# Shaping a nanobody against a DUF3783 protein

The target is a DUF3783 domain-containing protein from Oscillospiraceae, and the sequence used here may be a single domain of it. The site combines a largely hydrophobic stretch of helix, a neighbouring strand and the adjoining loops.

Target sequence: MFMSRKLLLFGFEELPTILAAAAAAGPFGAEVVPVARQDYNKPLAVLAGLDDDPGTVLPFNGGPLGGRMVVLCGLEDQVDRLLPALSQAGIGRDCLKAVLTPHNRTWTAVKLYQELLREHQAMNGR

The starting binder, a 114-residue nanobody: QVQLQESGGGLVQAGGSLRLSCAASGSVTNIAAMGWYRQAPGKQREFVAISSSTVNILAGSVKGRFTISRDNAKNTVYLQMNSLEPEDTAVYYCNVYQDGKSYWGQGTQVTVSA

Computed backbone of the complex, before any changes:
């Protein structure tokens, strides 16, 4: 199975923030993929292009996640270098970050964000 | 200061194509990026595409169907929309980023009928 390097962007709605993510991802050979809110209920693997979209999921019509999130696809061996690069580009602790894994590949963006938010709050504010 | 003139919208049947244009004029100095957003009835405005001097980026939902290009001599950005679907129906807004500021067009309607 070929794994292309991708950075899925959730909640990135301003041109400069999207460009900053692309600039940080470029040296790692990673493509940025801004994800529209209507797709927040699709499996992460579909959004990453690893699985076909069967077309049976109705568009998401809920609200925003509440913050920004990025999902690293095919970048497991680069996390220690990529996270500082994202932080230098202004994508720091206010943005939740995850790696696409066999465990979470069927999750939706909404589910992943809620789990990351819970973990983030537990680590920072007991 | 920066004026944006959008054109190319209209009514098209599903599977069809449209090409949107947006020309920037007025106090144009050094445009960092030009792009497109869209807003469907009852929904929030969403990112569609951006072109800078180094990169073109499309939203995942339109990748493979839409392409973005620029004519820097004319300060004009184009959005080529192919394989249009009813879900692409929206007002499409041009957005230009220059000198730390965003400028918005008034929008052009794209309607895709079944």

Numbering runs sequentially along each chain and follows no antibody scheme. All structures and binding outcomes here are computer predictions, with nothing measured.

At the start, the binder's Tyr37, Phe47, Ile50 and Asn95 surround Leu15 on the target helix, while Phe47 and Ile57 reach the target's Ile18 and Pro34. Polar links include a hydrogen bond from binder Gln44 to target Arg37 and a salt bridge from binder Lys63 to target Glu31. Each round mutates the working design, meaning the best one so far, and is judged against it.

## Round 1: Position 52

With threonine in place of Ser52 in CDR2, the binder is predicted to bind about equally well. Serine rests against the target's Leu19, whereas threonine only grazes it despite its extra methyl group. Nearby, the target's Leu15 trades packing with binder Tyr37 and Phe47 for packing with Tyr97. Ser52 stays.

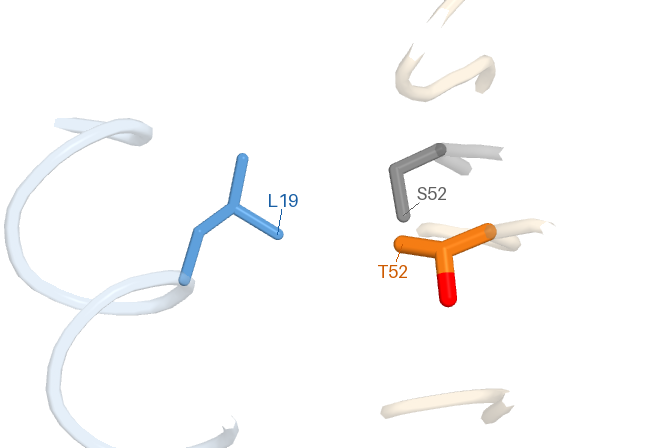
Threonine (orange) in place of Ser52 (gray), beside the target's Leu19 (blue). In every panel, a dashed line is a polar contact in that particular model; the text follows the consensus of the predictions, so the two can differ.

## Round 2: Positions 57 and 58

For the variant with valine in place of Ile57 and phenylalanine in place of Leu58, both in CDR2, predicted affinity improves. The smaller valine still covers the target's Ile18, Val32 and Pro34, and phenylalanine brushes Val32 as well as Pro34.

Elsewhere, binder Glu46 picks up the target's Ala36 and Gln38, while binder Gly60 loses its backbone hydrogen bond to Pro34. Neither mutation can take the credit alone, and both enter the working design.

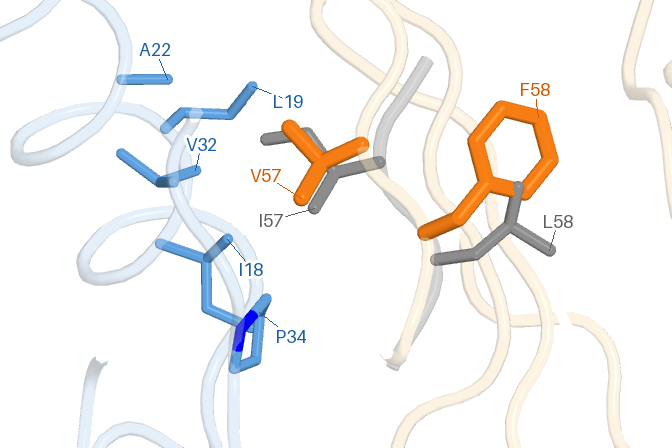
Valine in place of Ile57 and phenylalanine in place of Leu58, with target Ile18, Val32 and Pro34.

## Round 3: Positions 95 and 97

If the binder is given histidine in place of Asn95 and methionine in place of Tyr97, it is expected to bind far worse. These CDR3 positions keep their respective target partners, Leu15 and Pro16, and methionine also reaches Leu15. However, binder Tyr37 stops packing against Leu15, and Glu46 loses its new contacts. The bulkier histidine may disturb the fit, though the contacts do not fully explain so large a drop. Both mutations are discarded.

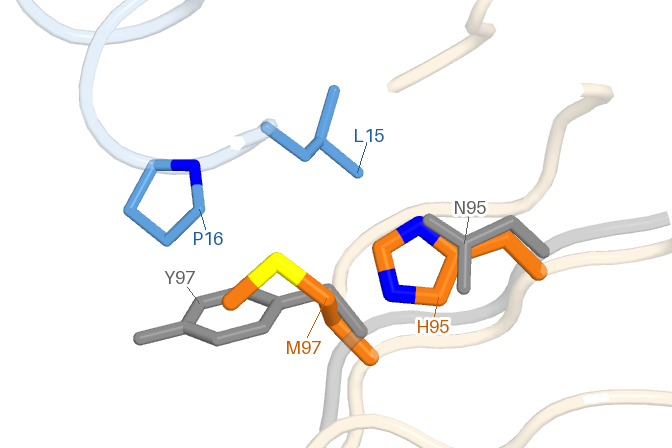
Histidine in place of Asn95 and methionine in place of Tyr97, with target Leu15 and Pro16.

## Round 4: Positions 95 and 97

Carrying tyrosine in place of Asn95 and phenylalanine in place of Tyr97, the binder forms a much weaker predicted interaction than the working design. It can no longer be placed reliably on the target, so there are no new contacts to read. A large ring may not fit where asparagine meets the target's Leu15, but this pair cannot separate the two changes. Neither is kept.

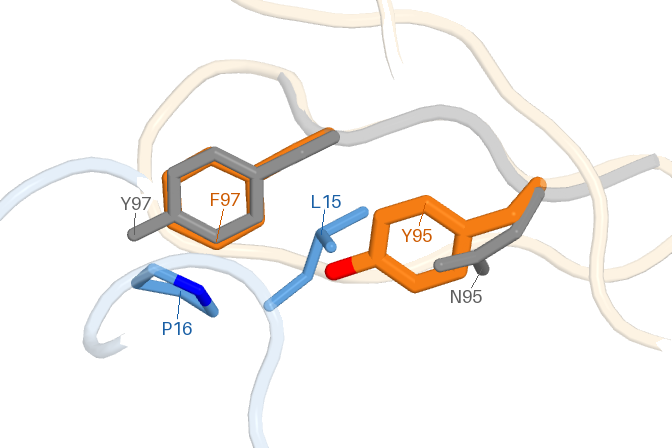
Tyrosine in place of Asn95 and phenylalanine in place of Tyr97, with target Leu15 and Pro16.

## Round 5: Positions 52 and 57

If valine goes in place of Ser52 and alanine in place of Val57, the binder is predicted to bind far worse. Its position on the target becomes uncertain. Alanine is probably too short to span the target's Ile18, Val32 and Pro34 as valine does, although the change beside Leu19 may also contribute. The working design is unchanged.

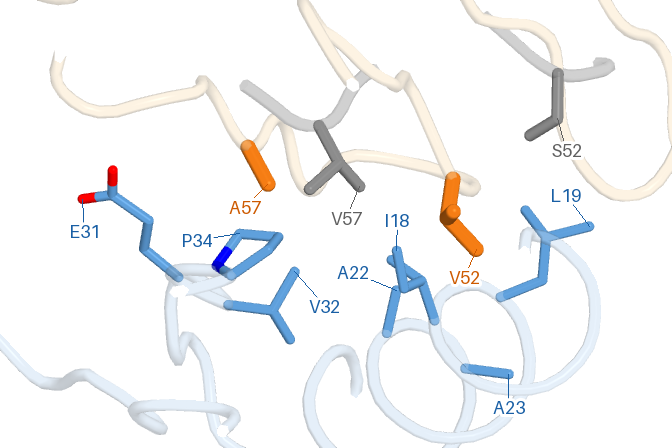
Valine in place of Ser52 and alanine in place of Val57, with target Ile18, Leu19, Val32 and Pro34.

## Round 6: Position 29

For the variant with asparagine in place of Thr29, computed affinity holds steady. Neither residue makes lasting contact with the target from this CDR1 position, which likely explains why exchanging two polar side chains matters so little. Thr29 remains.

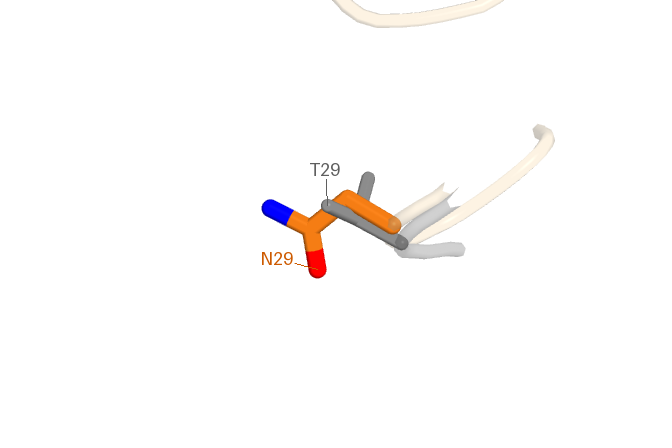
Asparagine in place of Thr29, with no target residue near enough to show.

## Round 7: Position 33

Given lysine in place of Ala33 in CDR1, the binder is expected to bind worse. Alanine only skims the target's Leu15 and Leu19. Lysine lies against Leu19, but binder Ser52 loses its own contact there. Bringing a charge up to two leucines plausibly costs more than the added packing returns, so Ala33 stays.

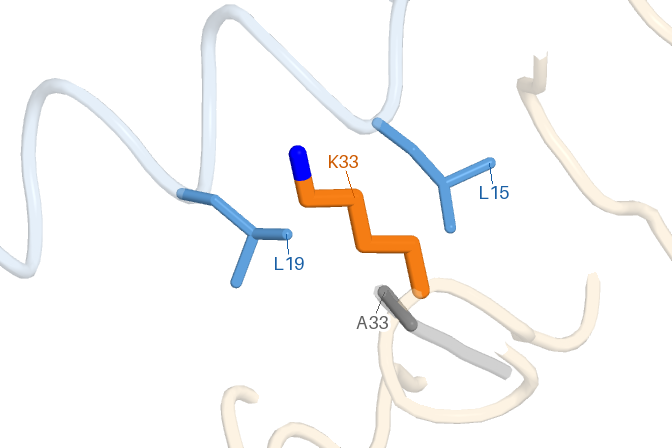
Lysine in place of Ala33, with target Leu15 and Leu19.

## Round 8: Position 59

Carrying leucine in place of Ala59 in CDR2, the binder forms a stronger modelled interaction than the working design. Alanine hardly reaches the target's Pro34, while leucine lies along Pro34, Val35 and Ala36, where the strand runs into a loop.

Binder Gly60 also regains its backbone hydrogen bond with Pro34, though Glu46 lets go of the target's Ala36 and Gln38. The longer side chain seems to cover nonpolar surface that alanine leaves unused. Leu59 is carried forward.

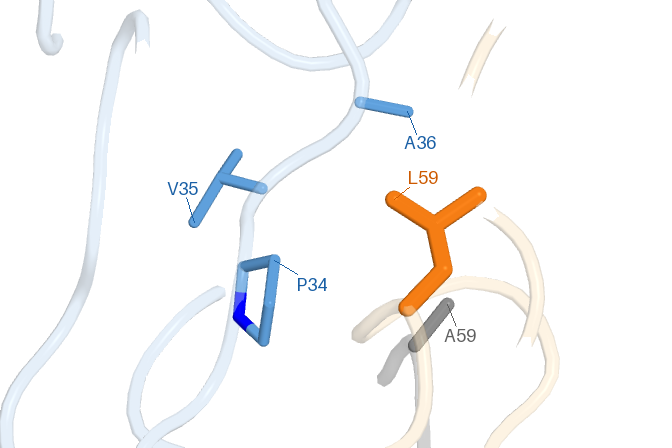
Leucine in place of Ala59, with target Pro34, Val35 and Ala36.

## Round 9: Position 59

With isoleucine in place of Leu59, the binder is predicted to bind worse. Isoleucine holds on to the target's Val35 and Ala36 but loses Pro34. The two side chains are isomers, so shape is the likely cause: isoleucine branches closer to the backbone and presents a different surface. Leu59 is retained.

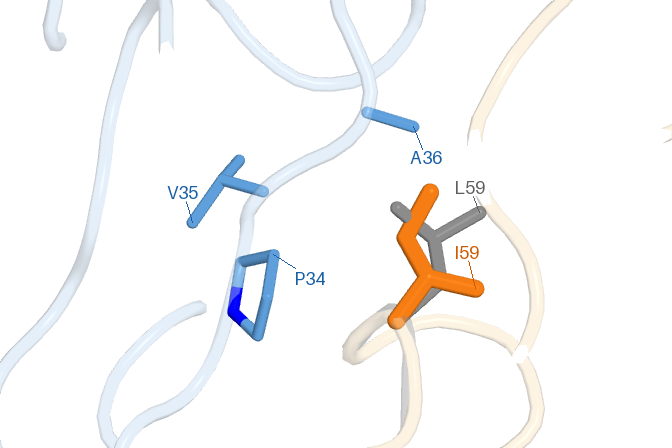
Isoleucine in place of Leu59, with target Pro34, Val35 and Ala36.

## Round 10: Position 50

For the variant with methionine in place of Ile50 in CDR2, predicted affinity improves. Isoleucine contacts Leu15 and Leu19 on the target helix, and methionine keeps both while adding Ile18. Binder Tyr97 now reaches Leu15 too. A flexible, unbranched chain probably follows the helix surface more closely. Met50 joins the working design.

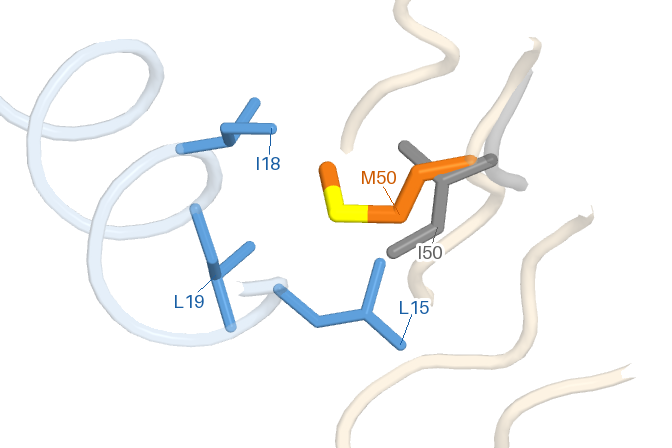
Methionine in place of Ile50, with target Leu15, Ile18 and Leu19.

## Round 11: Position 97

If the binder is given phenylalanine in place of Tyr97, it is expected to bind much as before. Either ring sits against the target's Leu15 and Pro16, so the hydroxyl appears dispensable. This points to Tyr95 as the likelier problem in round 4, although the design has changed since then. Tyr97 stays.

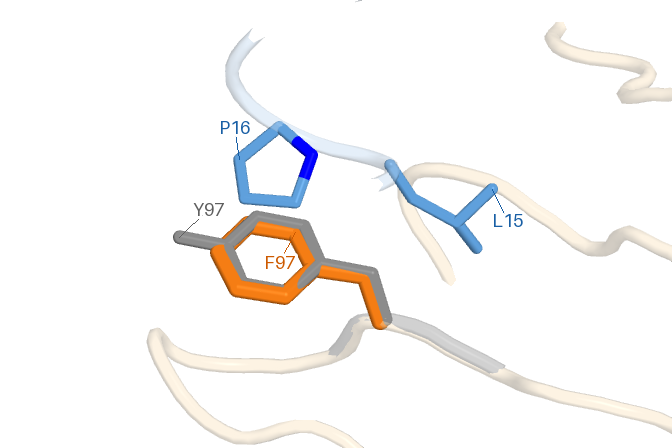
Phenylalanine in place of Tyr97, with target Leu15 and Pro16.

## Round 12: Positions 35 and 59

Carrying methionine in place of Gly35 and asparagine in place of Leu59, the binder forms a far weaker predicted interaction. No dependable bound arrangement emerges. Gly35 in CDR1 lies just within reach of the target's Leu15, so methionine may crowd it, while polar asparagine should be a poor match for the surface Leu59 covers. Either could be responsible, and both are dropped.

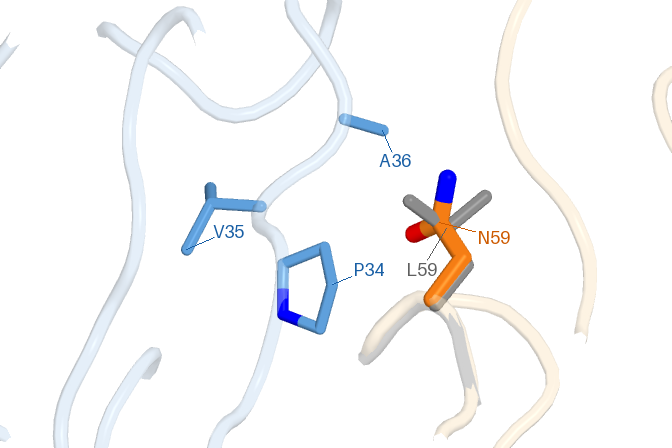
Asparagine in place of Leu59, overlaid on the earlier design's pose, with target Pro34, Val35 and Ala36.

## Round 13: Positions 50 and 57

If isoleucine returns in place of both Met50 and Val57, the binder is predicted to bind worse. Position 50 loses the target's Ile18, while position 57 keeps the same partners. Binder Val55 and Tyr97 also slip off the target's Ala22 and Leu15, respectively. The result agrees with round 10 on the value of methionine, but leaves valine versus isoleucine at 57 unsettled. Met50 and Val57 remain.

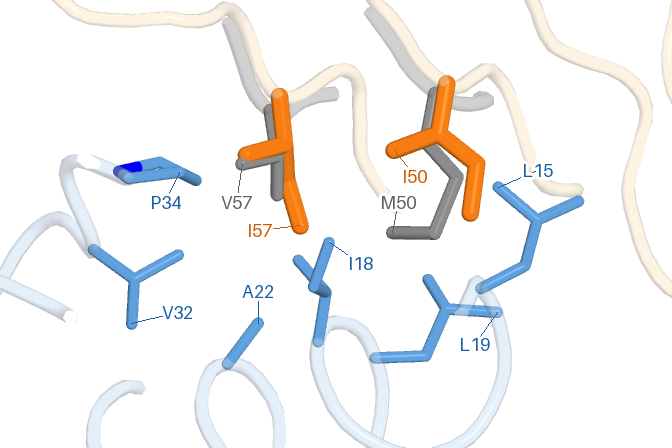
Isoleucine in place of both Met50 and Val57, with target Leu15, Ile18, Leu19, Val32 and Pro34.

## Round 14: Position 32

For the variant with isoleucine in place of Ala32 in CDR1, modelled affinity is about the same. Both side chains merely graze the target's Leu19, so the extra hydrophobic bulk apparently finds nothing more to cover. Ala32 is kept.

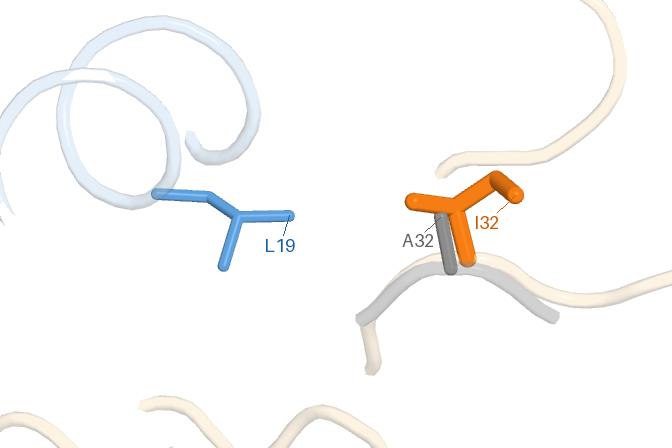
Isoleucine in place of Ala32, with target Leu19.

## Round 15: Position 33

Given glycine in place of Ala33, the binder is expected to bind about as well. Glycine keeps a faint contact with the target's Leu15 and gives up the one with Leu19. Binder Tyr37 and Val55 lose packing against the target's Leu15 and Ala22 at no clear cost. The methyl group seems to add little, and the working design keeps Ala33.

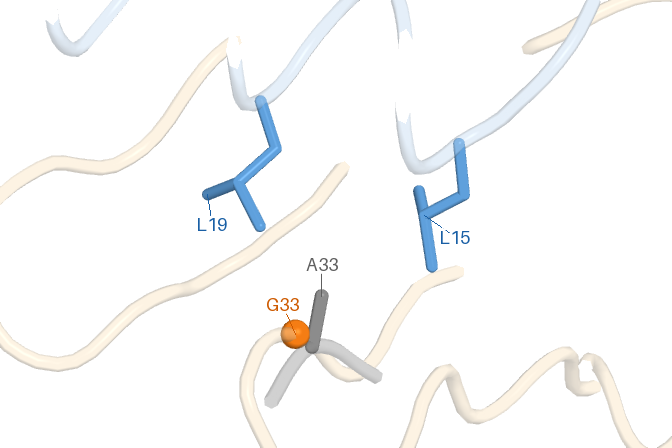
Glycine in place of Ala33, with target Leu15 and Leu19.

## Round 16: Positions 33 and 35

Carrying methionine in place of Ala33 and valine in place of Gly35, the binder forms a much weaker computed interaction. The complex is too uncertain to supply contacts. Both mutations enlarge small residues near the target's Leu15, so crowding is a reasonable guess, though neither can be singled out. Both are left behind.

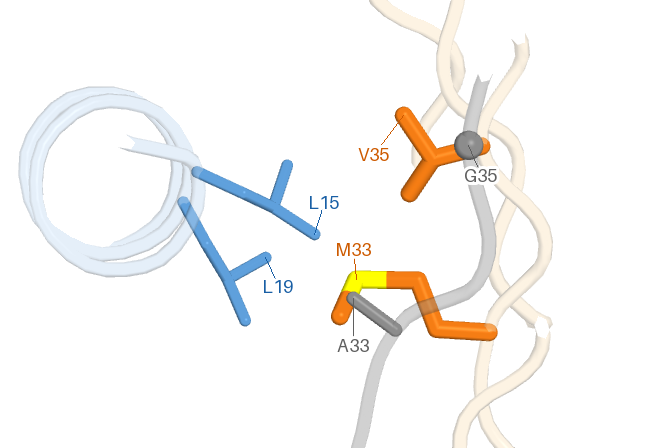
Methionine in place of Ala33 and valine in place of Gly35, with target Leu15 and Leu19.

## The resulting design

The best design is the one from round 10, which is predicted to bind far better than the starting nanobody. It has methionine in place of Ile50, valine in place of Ile57, phenylalanine in place of Leu58 and leucine in place of Ala59, all in CDR2.

Final sequence: QVQLQESGGGLVQAGGSLRLSCAASGSVTNIAAMGWYRQAPGKQREFVAMSSSTVNVFLGSVKGRFTISRDNAKNTVYLQMNSLEPEDTAVYYCNVYQDGKSYWGQGTQVTVSA

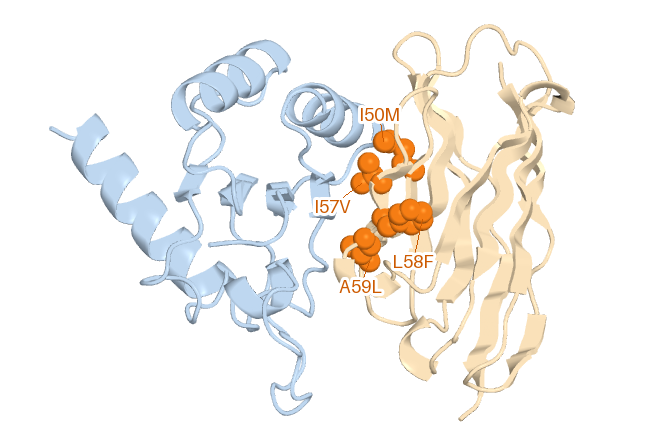
The final complex, with the target in pale blue, the binder in pale orange and the mutated side chains as orange spheres.

## What this target wants

The predictions favor well-fitted hydrophobic side chains across the target's helix and strand. That means methionine at binder position 50 for the target's Leu15, Ile18 and Leu19, and leucine at 59, ahead of alanine or isoleucine, for Pro34 through Ala36. A medium aliphatic residue such as valine at 57 bridges helix and strand.

Around these, the favored binder keeps Tyr37, Phe47, a compact Asn95 and either tyrosine or phenylalanine at 97 against the target's Leu15. It also retains polar links from Tyr37 and Gly60 to the target backbone, from Gln44 to target Arg37, and from Lys63 to target Glu31.

The predictions argue against lysine at binder position 33. On the evidence of paired mutations only, they also discourage added bulk at 35 or 95, alanine at 57 and a polar residue at 59.